The target was a putative metal transporter ATPase from Actinomycetes.

Target sequence: MSCCSTNGTCSTTETATVDPAAVTTVFTVAGMTCGHCEQAVGKAVGALEGVRAVRVDVRNGLVSVDSAAGLDDSAVRAAVDEAGYELTGRA

Starting nanobody, numbered sequentially along its chain: QVQLVESGGALVQPGGSLRLSCAASGFTDGILAMRWYRQAPGKEREWVAGINSINGRISYEDSVKGRFTISRDDARNTVYLQMNSLKPEDTAVYYCAARAYDEEARIYGAIYWGQGTQVTVSS

This is the structural model for those sequences.
């Protein structure tokens, strides 16, 4: 339970201990052409269990997902489909 | 500017019940999920329950299924954790967390933490 123990400057609660096992997977997604696409895909994928962070590169059609080990690609595909776009593979 | 306000932690006897609350504010259009975690003394923080705000799906860690219930007040971005049949091993600091968009980092799913509320189950 440490907060502000080093130099008196307090930051947010410590990151979960599973960080070292995080995996980054980059997916290709067709049909993303604008900022609405970014938000729709980013929100849908970012809300999945096991996902820690999502970055969307609309220009190149890339979605980068930081996750716990064992995230199922089918869950990402379902979220992208539900948002109205098509997951076409891994980059 | 974003804030998570927790309440409801207390000392209770085994078999008792508590209801925790977490009110989120300052998250403009960005809450993707709200979750409860807990951390017992000397142990790692563990996920307990969560609500996916995008699709409404609710999930629980196995050891609390049937005893804990998460619910949400959509109008207020507030989640609750009803804890029944409490056991000494449920003793922990309980943290509310929100998963949201971090505009500076351009990350969906950044996690924001509350301060925690102490739950102690002791005879």
């Amino acid at each position: 339970m440490s907060c502000c123990s080093t130099n008196g400057t307090c930051s947010t609660t410590e990151t979960a201990t599973v960080d070292p096992a995080a995996v980054t997977t980059v997916f290709t997604v067709a049909g993303m052409t604008c900022g609405h696409c970014e938000q729709a895909v980013g929100k849908a994928v970012g809300a999945l269990e096991g996902v820690r962070a999502v970055r969307v590169d609309v220009r190149n059609g890339l979605v980068s997902v930081d996750s716990a080990a064992g995230l199922d690609d089918s869950a990402v595909r379902a979220a992208v489909d539900e948002a109205g776009y098509e997951l076409t593979g891994r980059a | 500017q974003v804030q998570l306000v927790e309440s409801g932690g207390a000392l209770v006897q085994p078999g008792g019940s508590l209801r925790l609350s977490c009110a989120a504010s300052g998250f403009t259009d960005g809450i993707l999920a709200m979750r409860w975690y807990r951390q017992a003394p000397g142990k790692e923080r563990e996920w307990v329950a969560g609500i996916n705000s995008i699709n409404g799906r609710i999930s629980y860690e196995d050891s609390v299924k049937g005893r804990f219930t998460i619910s949400r007040d959509d109008a207020r971005n507030t989640v609750y954790l009803q804890m029944n049949s409490l056991k000494p091993e449920d003793t922990a600091v309980y943290y509310c967390a929100a998963r949201a968009y971090d505009e500076e980092a351009r990350i969906y799913g950044a996690i924001y933490w509350g301060q925690g509320t102490q739950v102690t189950v002791s005879s």

Every structure and effect described here was computed rather than measured.

Round 1 tried L32D in the binder's CDR1, and the predicted verdict was a greatly impaired binder. Leu32 had rested against Lys43, Gly46 and Ala47 of a target helix, whereas the aspartate variant could not be placed reliably on the target. Glycine and alanine offer a shallow, nonpolar surface, so a carboxylate there would probably give up water without finding adequate partners. The starting design remained the incumbent, the best design so far.

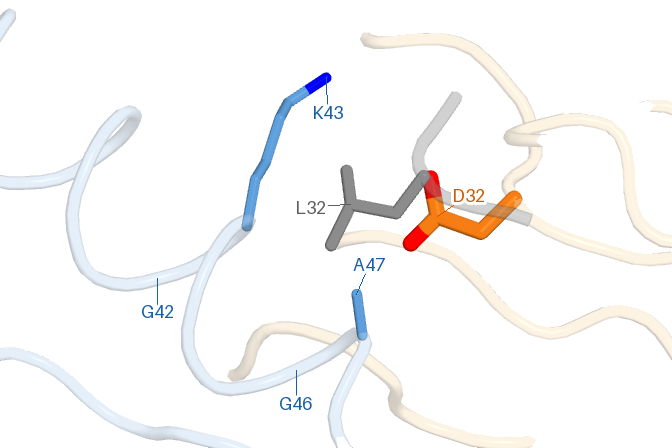
L32D is shown with the old side chain in gray, the new one in orange, and target Gly42, Lys43, Gly46 and Ala47 in blue. The close-ups each come from a single predicted structure, whose polar contacts are dashed; only those that persist from model to model count as bonds in the text.

Round 2 made S53Y in CDR2, and there was reason to expect stronger binding. Neither the serine nor the tyrosine kept a consistent contact with the target, so the contacts did not explain the gain. S53Y was carried forward.

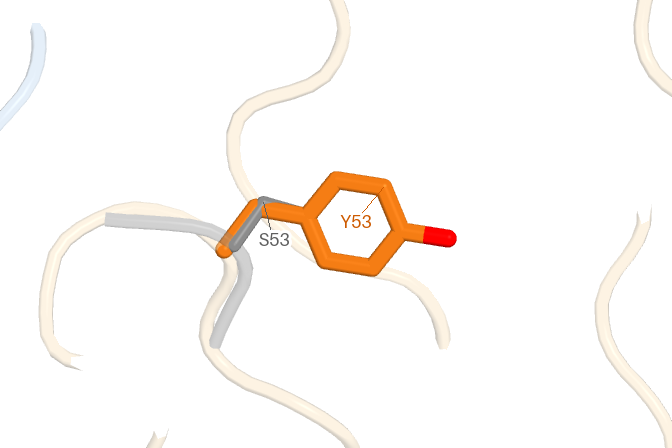
S53Y is shown with no target residue near enough to draw.

Round 3 combined N52L in CDR2 with R99D and I111S in CDR3. As far as predicted binding went, the set was severely detrimental. Binder Asn52 and Arg99 had hydrogen-bonded to the backbone of target Ala47 and Val51, respectively, while Ile111 had no regular partner. The variant had no dependable pose. Leucine's side chain cannot form hydrogen bonds and aspartate cannot stand in for arginine as a donor, but the loss could not be assigned to one replacement.

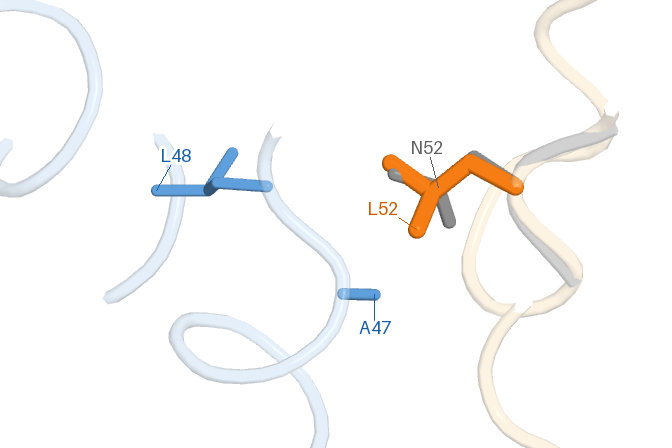
N52L is laid onto the earlier design's pose, beside target Ala47 and Leu48.

Round 4 tested I111H alone, which the prediction classed as affinity-reducing. The isoleucine had made no lasting target contact; the histidine grazed target Gly8, and the pose shifted. A polar ring may have altered how CDR3 sat, though so faint a contact explained little.

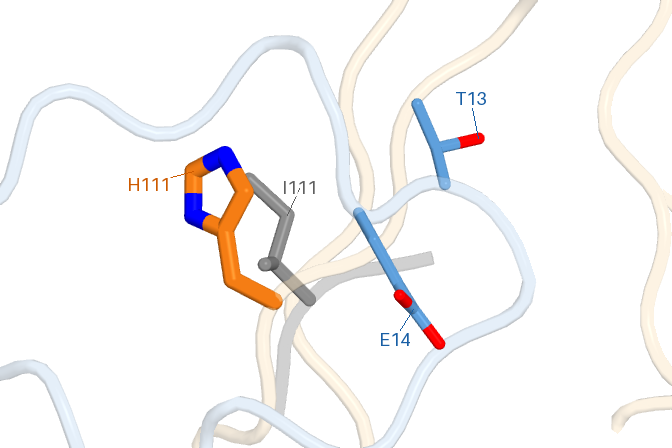
I111H is shown near target Thr13 and Glu14.

Round 5 brought together L32G, R106A and I111Q. Against the incumbent, this variant was predicted to lose heavily on binding, and no convincing complex emerged. Glycine removed the side chain that had covered target Lys43, Gly46 and Ala47, while alanine truncated an arginine that had brushed target Val54 and Arg55. Blaming the missing leucine would fit round 1, but the other replacements could have contributed.

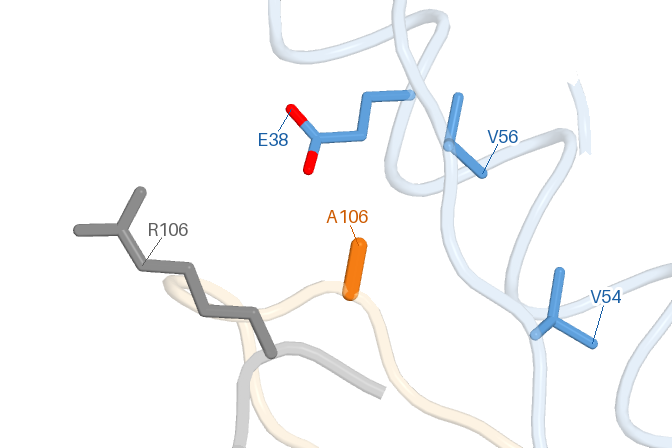
R106A is shown with target Glu38, Val54 and Val56.

Round 6 introduced N52D, R99I and I107D, after which modelled binding deteriorated sharply. The variant found no reliable position. Besides altering two residues that had hydrogen-bonded to the target backbone, it put a charge in place of binder Ile107, which had lain against target Ala53 and Arg55. A nearby arginine does not guarantee a home for aspartate, since its long stem can also serve as a packing surface. The three effects were not separable.

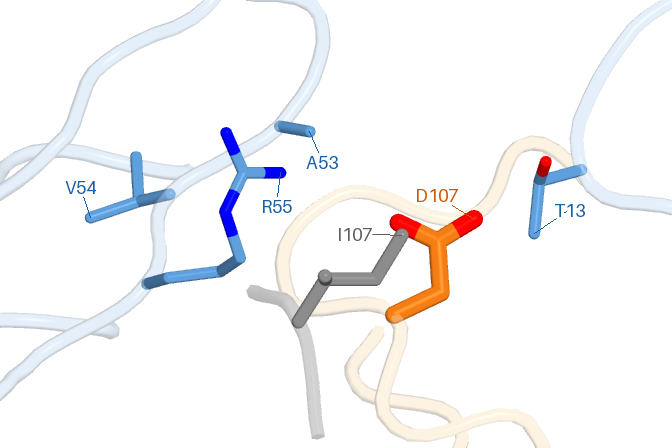
I107D is laid onto the earlier design's pose, with target Thr13, Ala53, Val54 and Arg55.

Round 7 tried I58L in CDR2, and the computed verdict was an equivalent binder. Neither isomer engaged the target consistently, which fitted the small effect of exchanging similar hydrophobic side chains. The incumbent was kept.

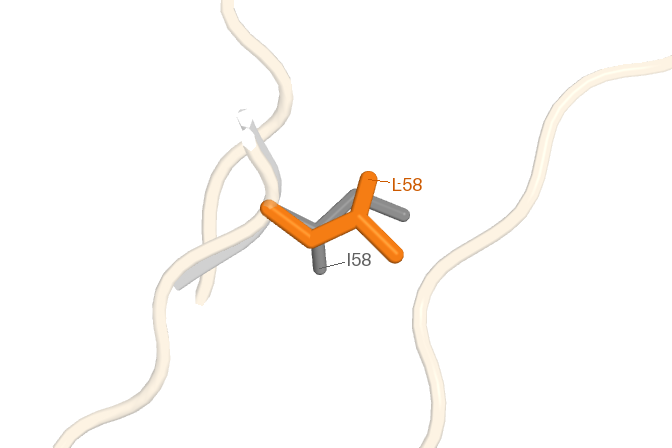
I58L is shown without any target residue in drawing range.

Round 8 made N55P, D102E and R106G, and there was reason to expect much weaker binding. Binder Asn55 had only skimmed target Glu82, Arg106 had lightly met target Val54 and Arg55, and Asp102 had lacked a steady partner. These slight contacts hardly explained why the variant could not be placed with confidence. Proline restricts a backbone and glycine loosens it, so disturbed loop shapes were one possibility.

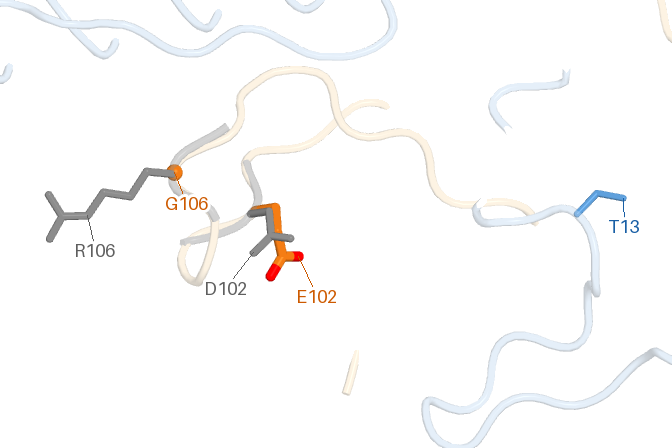
R106G and D102E are shown with target Thr13.

Round 9 combined Y108F, I111S and Y112T, and for predicted binding the combination was detrimental. Binder Tyr108 had nestled among target Glu38, Gln39, Gly42, Lys43, Val54 and Val56, hydrogen-bonding to Glu38 and pairing its backbone with that of Val54. Phenylalanine kept the backbone bond and most of the packing, but lost the Glu38 bond and the Val56 contact. The missing hydroxyl was a plausible cause, although positions 111 and 112, without steady target contacts before or after, might have acted indirectly.

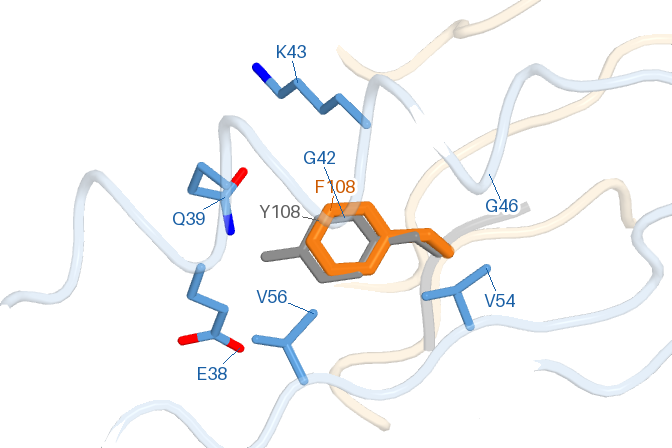
Y108F is shown among target Glu38, Gln39, Gly42, Lys43, Val54 and Val56.

Round 10 tested I54V, A110V and I111H, together classed as reducing predicted affinity. Valine at binder position 54 still lay against target Lys43, Ala44 and Ala47, Val110 grazed target Arg52 as the alanine had, and position 111 remained unengaged. The pose moved, and binder Arg99 gained a hydrogen bond to the backbone of target Gly46. Since I111H had already lost alone, neither valine could be judged harmful from this result.

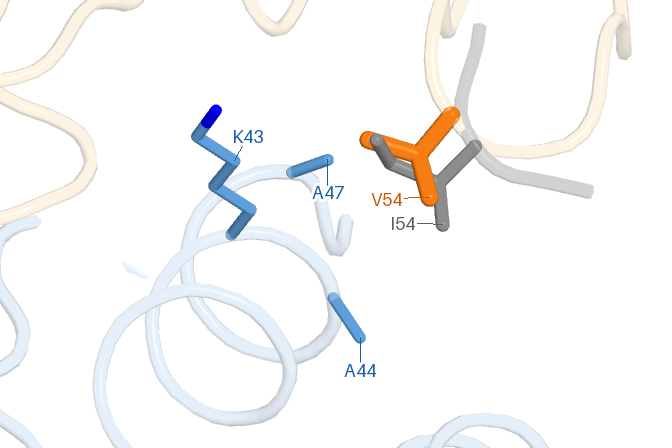
I54V is shown beside target Lys43, Ala44 and Ala47.

Round 11 made Y108G, which was expected to lose to the incumbent on binding by a wide margin. The backbone bond to target Val54 survived, but the ring's packing and the Glu38 bond vanished. In the shifted pose, binder Tyr101 settled on target Gln39, Gly42 and Lys43, while Arg99 lost its bond to target Val51. Backbone pairing and a substitute ring apparently could not make up for the Tyr108 side chain.

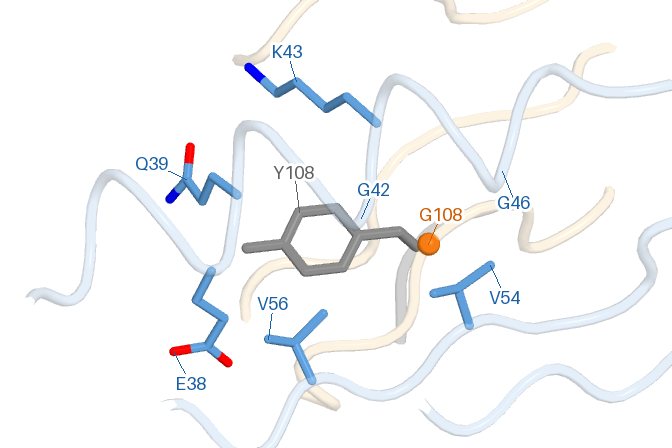
Y108G is shown with target Glu38, Gln39, Gly42, Lys43 and Val54.

Round 12 introduced N52Y, I54L and Y108Q, and computed binding fell steeply. No trustworthy pose remained. Glutamine can form hydrogen bonds but lacks tyrosine's broad, flat face. The CDR2 replacements also added bulk where Asn52 had bonded to target Ala47, and changed the branching where Ile54 had met the helix. Any of these could have mattered.

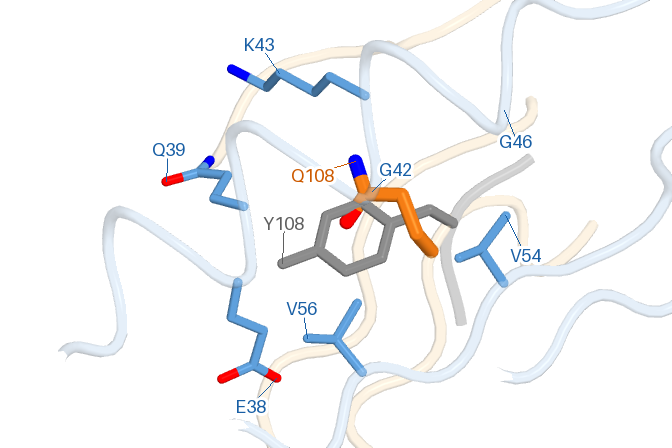
Y108Q is shown amid target Glu38, Gln39, Gly42, Lys43 and Val54.

Round 13 combined I58L, A110V and Y112L, and the predicted verdict was an improved binder. Leu58 still had no regular target contact. Position 110 exchanged a light touch on target Arg52 for packing against Ala16, and the previously unengaged position 112 now met target Thr15 and Ala16. Along this N-terminal stretch, binder Ile111 paired backbones with target Thr17, and binder Arg99 left Val51 for a salt bridge with Asp19. Elsewhere, binder Trp47 gained packing on target Glu49, and Tyr108 lost it on target Val56. The aliphatic side chains may have helped the stretch lie alongside CDR3, but neither was tested alone. All three replacements entered the incumbent.

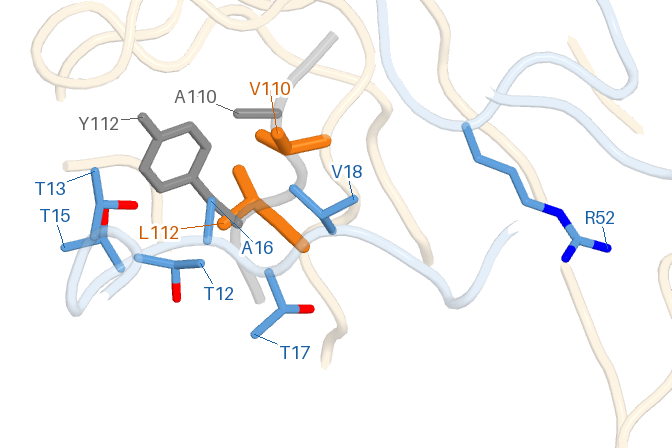
A110V and Y112L are shown with target Thr15, Ala16, Thr17, Val18 and Arg52.

Round 14 repeated I111H on this incumbent, and there was reason to expect far weaker binding. Ile111 had paired with target Thr17 and rested against Asp19; histidine did neither. Binder Arg99 also lost its salt bridge and returned to target Val51. The penalty exceeded that of round 4, perhaps because the isoleucine now had contacts to lose.

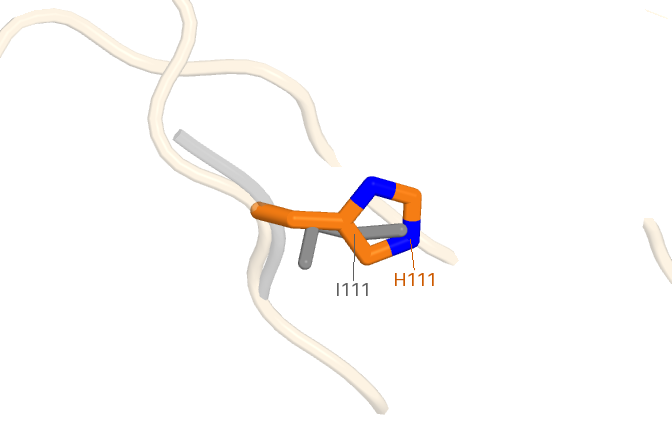
I111H is shown with the old binder laid onto the new pose and no target residue close enough to draw.

Round 15 tried Y108V, which was strongly detrimental as far as modelled binding went. The variant could not be positioned with any certainty. Short, branched valine could presumably neither span the surface between the target helix and Val54 nor supply the bond to Glu38, suggesting that hydrophobicity alone was insufficient here.

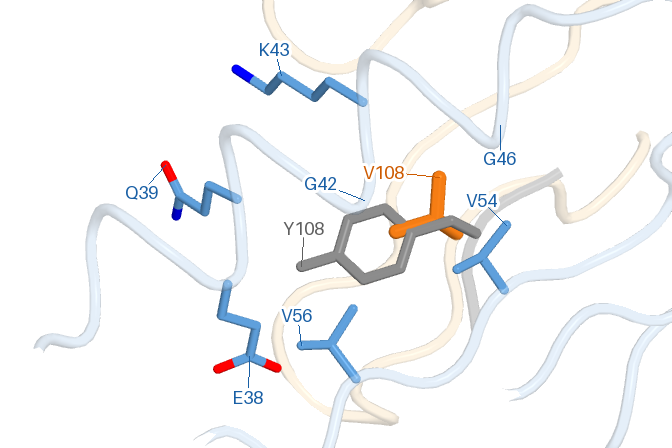
Y108V is shown facing target Glu38, Gln39, Gly42, Lys43 and Val54.

Round 16 made R99A, which the prediction classed as affinity-enhancing. The salt bridge to target Asp19 disappeared, and the alanine only just reached target Gly46. As the pose shifted, binder Ala33 came against target Ala47 and framework Tyr37 hydrogen-bonded to target Glu49. Meanwhile, Val110 and Leu112 released target Ala16, and Ile111 lost its bond to target Thr17. Removing the long arginine may have let the binder seat better on the helix and its following loop, outweighing those losses. R99A was carried forward.

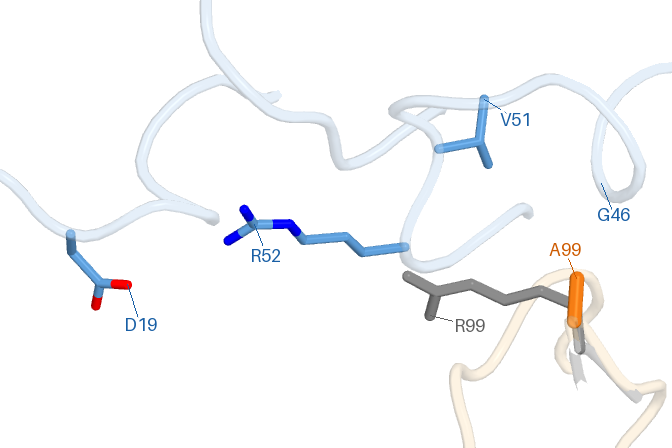
R99A is shown with target Asp19, Gly46, Val51 and Arg52.

Round 17 tested G109A in CDR3. Against the incumbent, it was predicted to lose badly on binding. The glycine had lightly touched target Gly46, Val51, Arg52 and Ala53. Alanine packed against all of these but Arg52, and binder Tyr108 regained target Val56, so a lack of packing did not explain the result. The methyl group may have crowded a close approach, or the loop may have needed backbone angles that glycine adopts more easily.

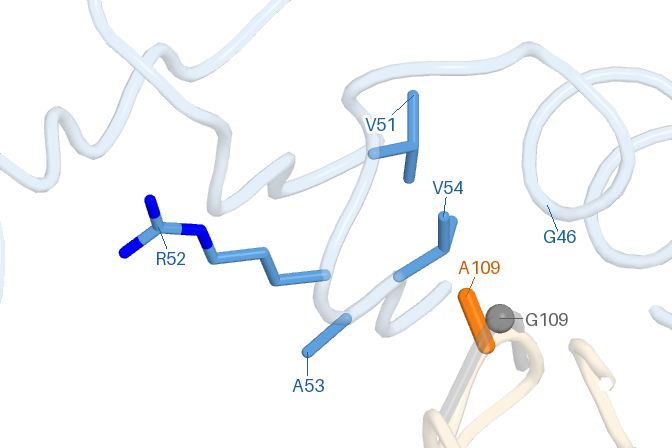
G109A is shown beside target Gly46, Val51, Arg52, Ala53 and Val54.

The best design overall came from round 16 and carried S53Y, I58L, R99A, A110V and Y112L. It had a confidently modelled interface and was predicted to bind far better than the starting nanobody.

Final sequence: QVQLVESGGALVQPGGSLRLSCAASGFTDGILAMRWYRQAPGKEREWVAGINYINGRLSYEDSVKGRFTISRDDARNTVYLQMNSLKPEDTAVYYCAAAAYDEEARIYGVILWGQGTQVTVSS

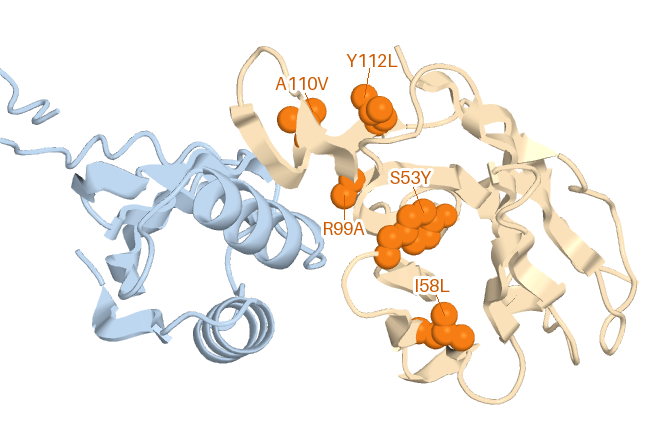
The final complex is shown with the target in pale blue, the binder in pale orange, and side chains differing from the start as orange spheres.

Taken together, the predictions favored a binder that covered the target's helix from Glu38 to Ala47 and the neighboring strand. Binder position 108 was best served by tyrosine, with its ring against the helix, its hydroxyl at target Glu38 and its backbone paired with target Val54. Nonpolar Leu32, Ala33 and Ile54 covered the helix's end, and Ile107 lay on the strand. Polar contacts surrounded this core: binder Arg35 bonded to the backbone of target Ala47 and Leu48, Tyr37 bonded to target Glu49, against which Trp47 also rested, and Arg57 and Arg106 formed salt bridges with target Glu82 and Glu38, respectively. Of these binder positions, only 32 and 108 were tested singly.

The predictions also preferred alanine to arginine at binder position 99, along with glycine at 109, isoleucine at 111, tyrosine at 53 for reasons unclear, and Leu58, Val110 and Leu112 as a set. They argued against aspartate at 32, small side chains at 108, even an added methyl at 109, and histidine at 111.